Researcher: The target is the VapC9 PIN-like domain-containing protein from Candidatus Woesearchaeota.

Target sequence: MKRIYLDTNFIMIPAQHKVDIFSEIEKIMHEKYQLYIVERTLKELEFIAQNGKQKEKLQVKLAKSIIKTQNIKIDTSDQETSVDDLLVELSKKGHIVATQDIGLKKRIKENIITLRQKKYLIFK

Starting minibinder sequence: QHYDDIVVVEVPVEDGEPPWAVFLREKDATPERIEAIREKLKSLSTPRERLRYVFDLFWPALNQ

The two are predicted to dock like this:
């Protein structure tokens, strides 16, 4: 079973771009998979809500509801490593990383899911 | 782009499961409207269908 780790910006995509990333993931995945976030993603979402305007606060509330309702597991195994470094390590283990971050994509050579043209997902 | 009059209503659908965050304009957050939304959510069989319905409710309000 493949693990797909959604970074913070990716879990915000449904609220920000009106894209059903779950349907898009189903279209591109040809294997059984389980969606994950790393635990520090929850702290990043809270930081966005605390420091954002009403729009960002609403987007975070939707992202949290998505995490609770869409069968997304929380990986609690490492709370000391930065989110970016941890996602790179997870990709080296063969897990898939869903991210928009250009810096992270340069560090992860393969097993990336990303949003193109604010419309659809691709697997690299 | 008027976000100040949007409220989040926590709508319980299934016992023992997390409620659904539904975004409504304050004028539309009436008990009658909320109950209709709850009944609609309950009629949808999967979390994905429910999420799509939630998206359709607030996208005009959130990203106009």

Modeller: All the structures and binding outcomes here are computational predictions, and none has been measured.

Researcher: What does W59D do, in the binder's second helix?

Modeller: The design ranks worse than the starting sequence, which remains the parent. The tryptophan lies against target Q16, H17 and K18, whereas aspartate finds no lasting partner. Binder N63 also loses its hydrogen bond to the backbone of target A15. A short, charged side chain probably cannot replace the surface that the broad ring covers.

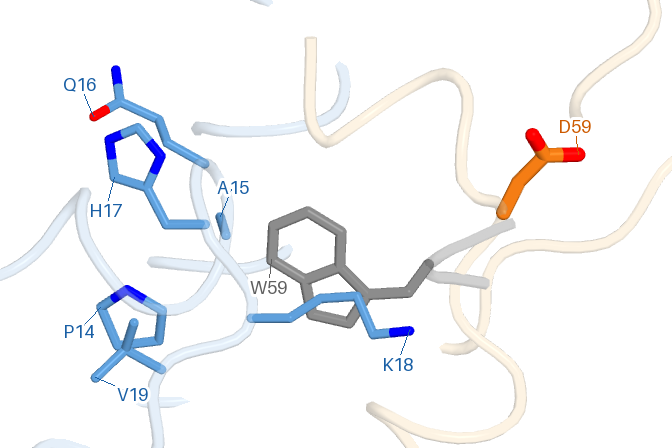
W59D beside target Q16, H17 and K18, with the old side chain in gray, the new one in orange and target residues in blue. Throughout, dashed lines are the polar contacts of just the one model drawn; a bond that most other predictions lack is treated as absent in the text.

Researcher: And F23Y, on the binder's second strand?

Modeller: Computed binding drops sharply. The phenylalanine rests against L58, K61 and L62 on a target helix. Tyrosine hydrogen-bonds to the backbone of L58 and L62 and still touches both, but loses K61. Placing a hydroxyl among these leucines may cost more, in lost water and disturbed fit, than the new bonds repay.

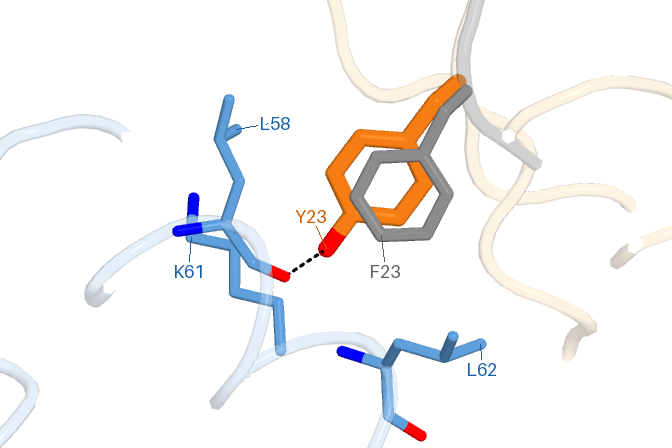
F23Y with target L58, K61 and L62.

Researcher: How does R48K fare in the second helix?

Modeller: It ranks better and becomes the parent. Arginine leans on target F22, while lysine forms a salt bridge with target E26 and a hydrogen bond to Y33. The charge is unchanged, so the gain plausibly comes from the smaller amine fitting these polar partners. Target F22 stays covered, now by binder F55.

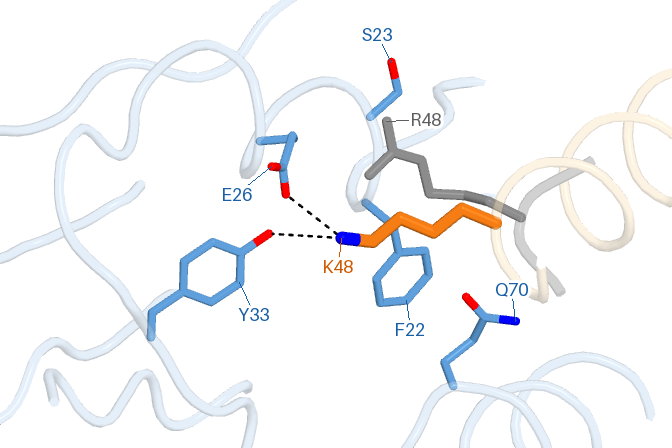
R48K near target F22, E26 and Y33.

Researcher: What about Y3F, in the binder's opening loop?

Modeller: That design ranks far worse. Both rings touch target Q54, K55 and L58, so the local contacts don't explain the cost of removing the hydroxyl. Elsewhere, binder K48 loses its salt bridge to target E26 and binder F55 leaves target F22, which could reflect a shift in how the whole binder sits.

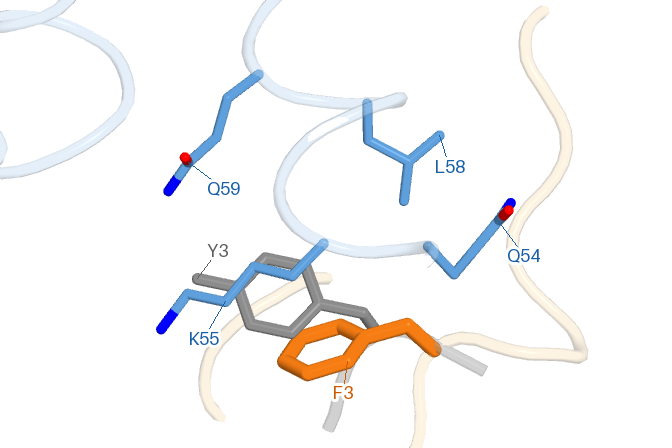
Y3F alongside target Q54, K55 and L58.

Researcher: What happens with L62A, at the end of the binder's second helix?

Modeller: It ranks far below the parent. The leucine touches target K18, and with alanine the binder can no longer be placed reliably on the target. There are thus no new contacts to interpret. The leucine's bulk may support both the interface and the binder's own fold.

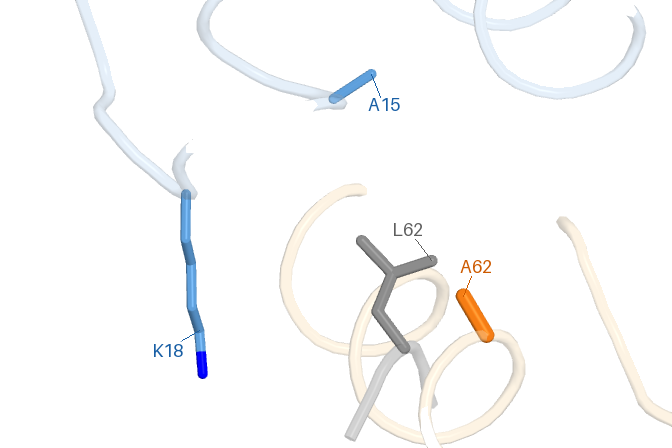
L62A near target A15 and K18.

Researcher: What is the result of W20Y, on the binder's second strand?

Modeller: Computed binding goes up, and the mutation joins R48K in the parent. Tryptophan and tyrosine both lie against target T69, so the contacts offer no clear reason. Perhaps the smaller ring sits more comfortably on this part of the target helix while still covering the threonine.

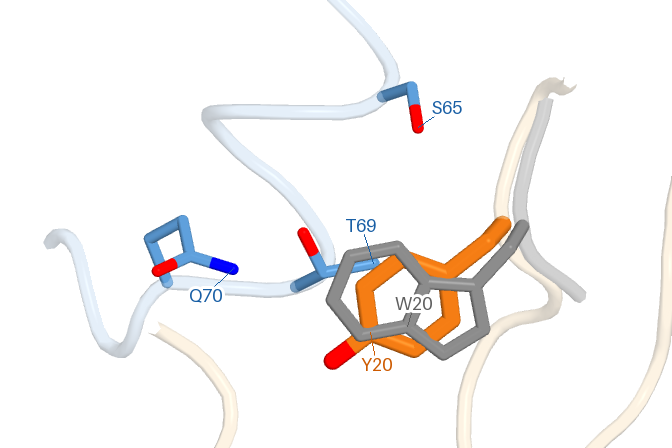
W20Y beside target S65, T69 and Q70.

Researcher: And F55Y, in the middle of the second helix?

Modeller: The design ranks worse. Phenylalanine reaches target P14, D20, F22, L62 and I66, a largely hydrophobic patch, and tyrosine retains only P14. Binder W59 also loses its hydrogen bond to the backbone of target P14. The site appears to be shaped for phenylalanine, so that even an added hydroxyl displaces the ring.

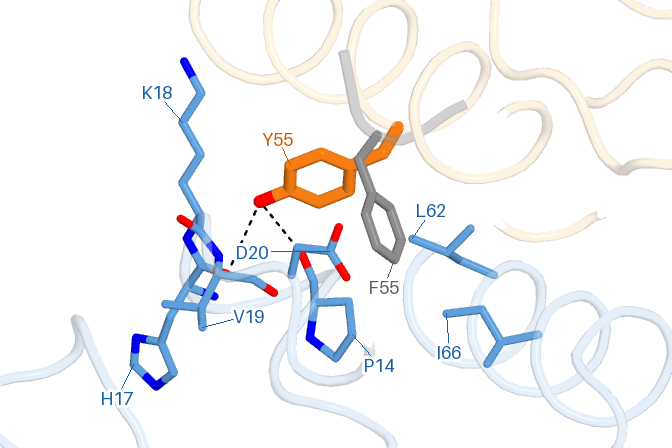
F55Y among target P14, D20, L62 and I66.

Researcher: How does A21V compare, on the second strand?

Modeller: Computed binding goes down. The hydrogen bond from this residue's backbone to target S65 survives, and valine adds side-chain contact with the serine. However, binder F23 loses target K61, and binder L62 loses target K18. The branched side chain may nudge its neighbours out of place, offsetting the extra contact.

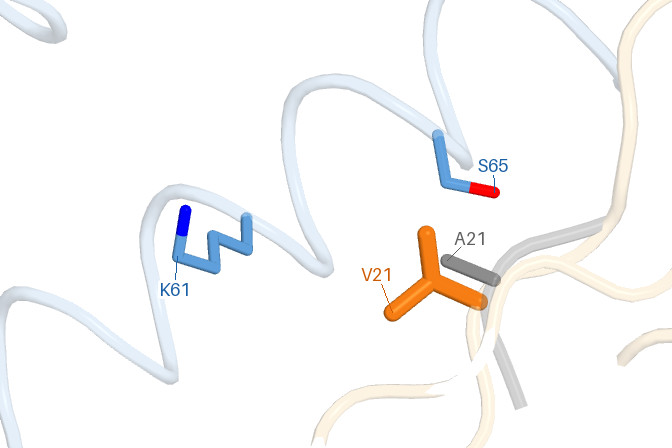
A21V next to target K61 and S65.

Researcher: What does Y20K give?

Modeller: A much worse ranking. The binder's tyrosine covers target T69, but with lysine the prediction settles on no dependable arrangement of the complex. A flexible, charged chain is presumably a poor substitute for a flat ring here, though an uncertain structure cannot show why.

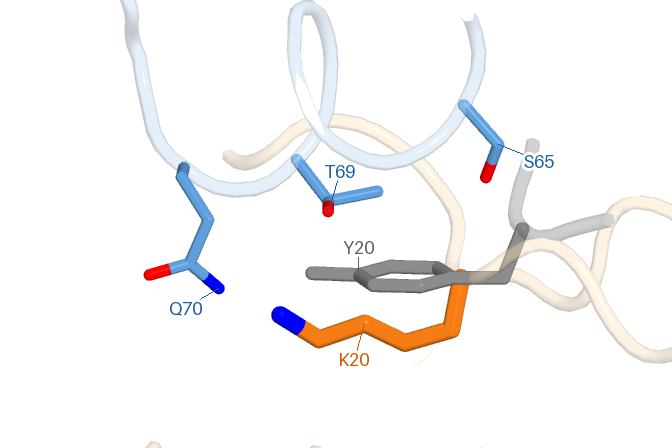
Y20K near target S65, T69 and Q70.

Researcher: And Y20A at the same position?

Modeller: Computed binding falls steeply. Alanine gives up target T69 and only grazes S65. Further away, binder F55 loses target F22, and binder W59 loses its hydrogen bond to the target backbone. Since alanine brings no charge, the missing ring itself seems to matter, perhaps by steadying the rest of the interface.

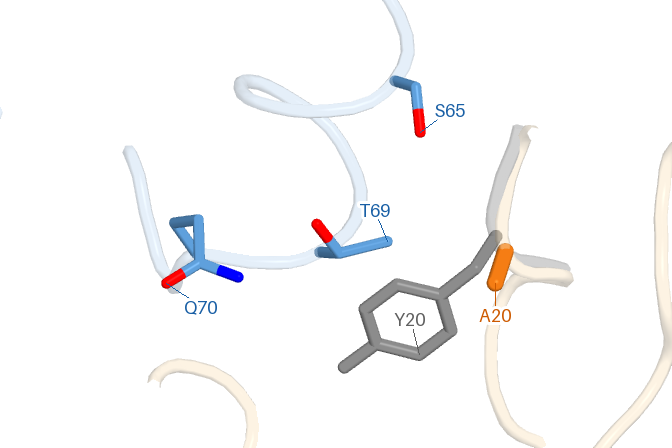
Y20A with target S65, T69 and Q70.

Researcher: What comes of F23I, on that same strand?

Modeller: It ranks worse than the parent. Isoleucine holds on to target L58 but lets go of K61 and L62, which phenylalanine also touches. Being hydrophobic is apparently not enough, as the shorter, branched side chain seems unable to span this face of the target helix.

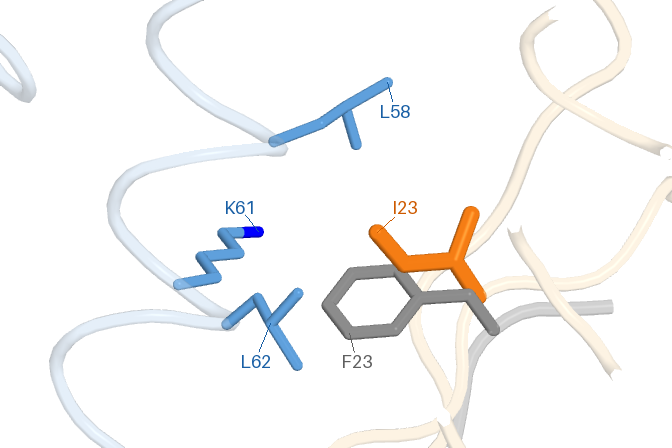
F23I against target L58, K61 and L62.

Researcher: What about D4N, in the opening loop?

Modeller: Computed binding is essentially unchanged, and the parent stays. The aspartate has no consistent partner on the target, and asparagine merely brushes target Q54. The position seems peripheral enough that removing its charge matters little.

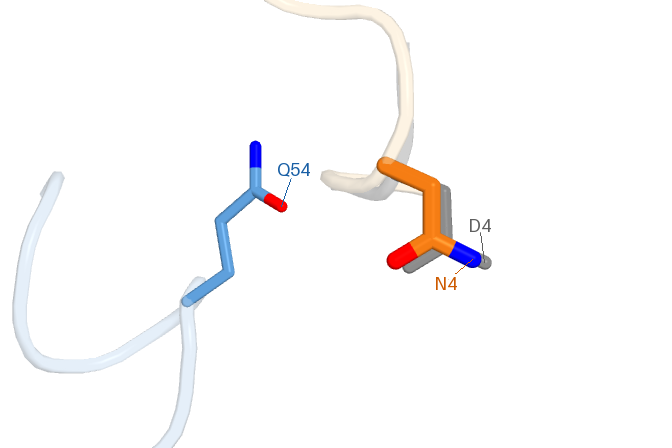
D4N near target Q54.

Researcher: How does Y20S do?

Modeller: The design ranks far worse. Serine loses target T69 and makes no persistent contact in its place, and the backbone of neighbouring binder A21 no longer hydrogen-bonds to target S65. A hydroxyl alone does not stand in for tyrosine. With tryptophan workable, and lysine and alanine both costly, the likely requirement is an aromatic ring.

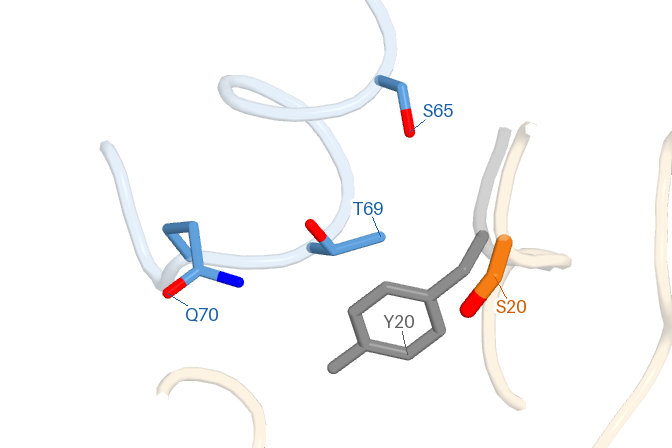
Y20S beside target S65, T69 and Q70.

Researcher: And R52V, in the second helix?

Modeller: It ranks level with the parent and is not carried forward. Arginine makes a salt bridge with target D20, whereas valine only skims target D20 and S23. Exposed ion pairs often contribute little because water competes for both charges, which may apply here. New contacts elsewhere, such as binder V8 with target K61, could also compensate.

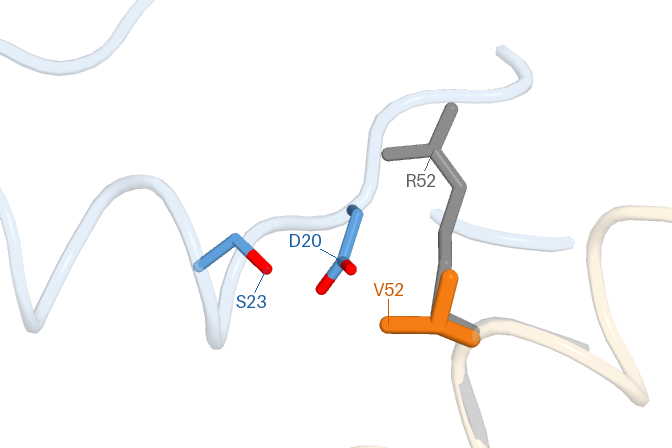
R52V with target D20 and S23.

Researcher: What does N63F do, in the binder's closing loop?

Modeller: Computed binding rises, making this the new parent. Asparagine hydrogen-bonds to target K18, while phenylalanine spreads across target A15, Q16 and K18. Binder L62 also moves from target K18 to target L58. Glutamine and lysine have nonpolar stretches in their side chains, and covering these and the alanine probably outweighs the lost hydrogen bond.

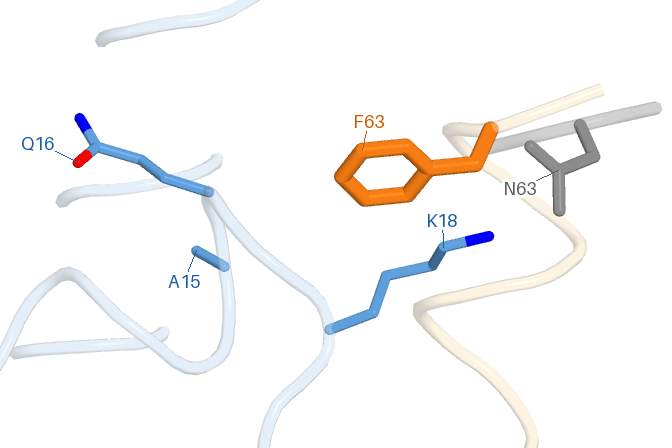
N63F beside target A15, Q16 and K18.

Researcher: How does F23Y fare on this parent?

Modeller: It ranks far worse here too. Tyrosine again hydrogen-bonds to the backbone of target L58 and L62 while losing the contact that phenylalanine makes with K61. Binder L62 also parts from target L58. The same result on different parents suggests a local mismatch between the hydroxyl and this site.

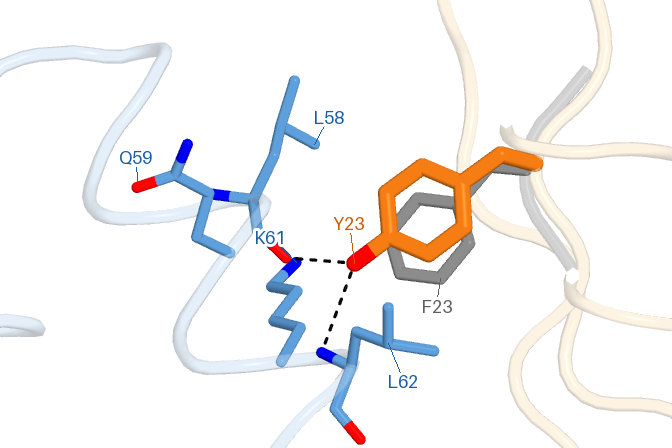
F23Y near target L58, K61 and L62.

Researcher: What happens with F55W?

Modeller: Computed binding goes down. Tryptophan keeps target P14, hydrogen-bonds to its backbone and touches K18 and V19, but abandons D20, F22, L62 and I66. Binder W59 loses its own bond to that backbone. Like tyrosine, the larger ring seems not to fit where phenylalanine does, leaving the hydrophobic patch less well covered.

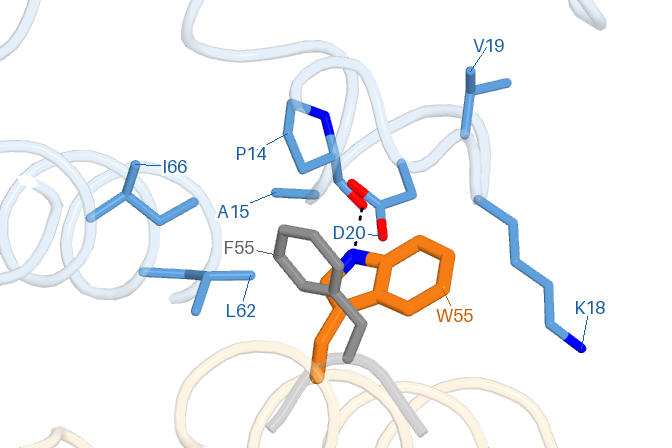
F55W among target P14, K18, V19, L62 and I66.

Researcher: And F23W?

Modeller: That design ranks worse. Tryptophan still touches target L58 and L62 but exchanges K61 for Q59, and binder F55 loses target L62. The wider ring may disturb the shared packing around that leucine. Tyrosine, isoleucine and tryptophan all lose target K61, which suggests that phenylalanine has the shape best matched to this surface.

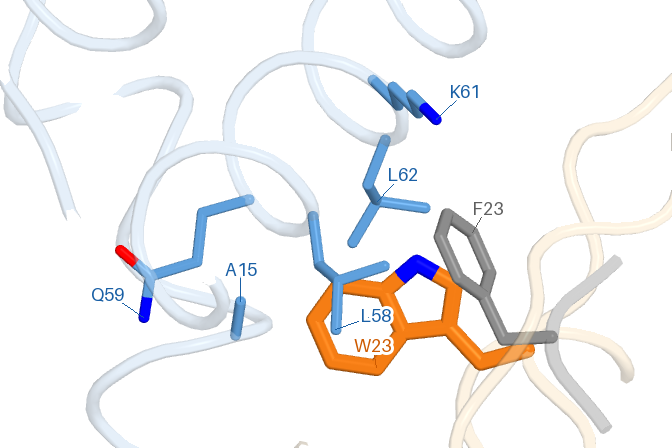
F23W with target L58, Q59, K61 and L62.

Researcher: What about F58L, in the binder's second helix?

Modeller: The ranking hardly moves, so the parent is retained. Phenylalanine touches target A15 and L62, and leucine keeps only A15. Binder F55 also loses target L62, but binder Y3 gains a hydrogen bond to target Q59 and the backbone of binder P19 gains one to target S65. These changes may roughly cancel.

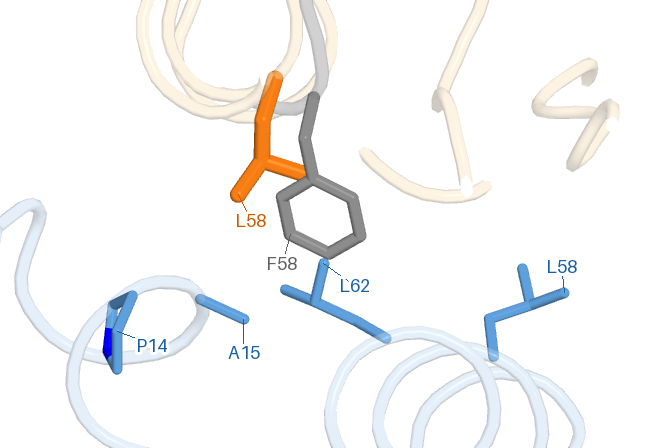
F58L near target A15 and L62.

Researcher: Which design is best overall?

Modeller: The one carrying W20Y/R48K/N63F. It ranks far better than the starting design, and its interface is predicted with confidence.

Its sequence is: QHYDDIVVVEVPVEDGEPPYAVFLREKDATPERIEAIREKLKSLSTPKERLRYVFDLFWPALFQ

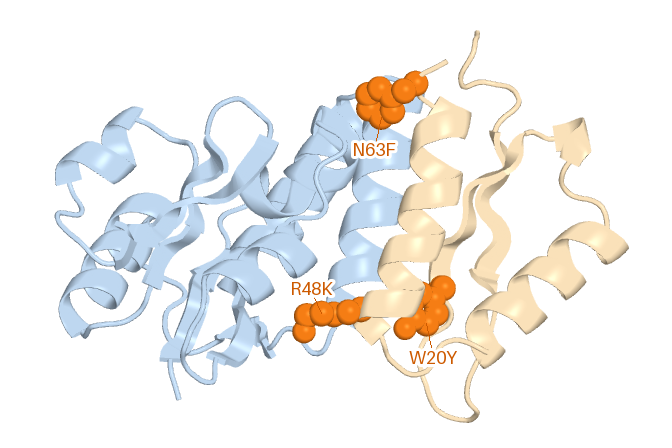
The whole final complex, with the target in pale blue, the binder in pale orange and the side chains that differ from the start as orange spheres.

Researcher: What does this target want from a binder?

Modeller: The predictions favor closely fitted rings along the target helix running from Q54 to T69 and over the neighbouring patch around P14 and F22. Phenylalanine is preferred at binder position 23, against target L58, K61 and L62, and at binder position 55, against target P14, F22, L62 and I66. Binder position 20 needs an aromatic side chain over target T69, with tyrosine ahead of tryptophan.

Along target P14 to V19, they favor binder W59 and F63. They also support keeping tyrosine at binder position 3, leucine at 62 and a small alanine at 21. Among charged contacts, lysine at binder position 48, paired with target E26, does better than arginine. Binder positions 4, 52 and 58 each tolerate the replacement tried.

The changes to avoid are an added hydroxyl or a larger ring at binder positions 23 and 55, isoleucine at 23, small or charged residues at 20, aspartate at 59 and alanine at 62. In these models, a new hydrogen bond does not make up for displacing a well-fitted phenylalanine.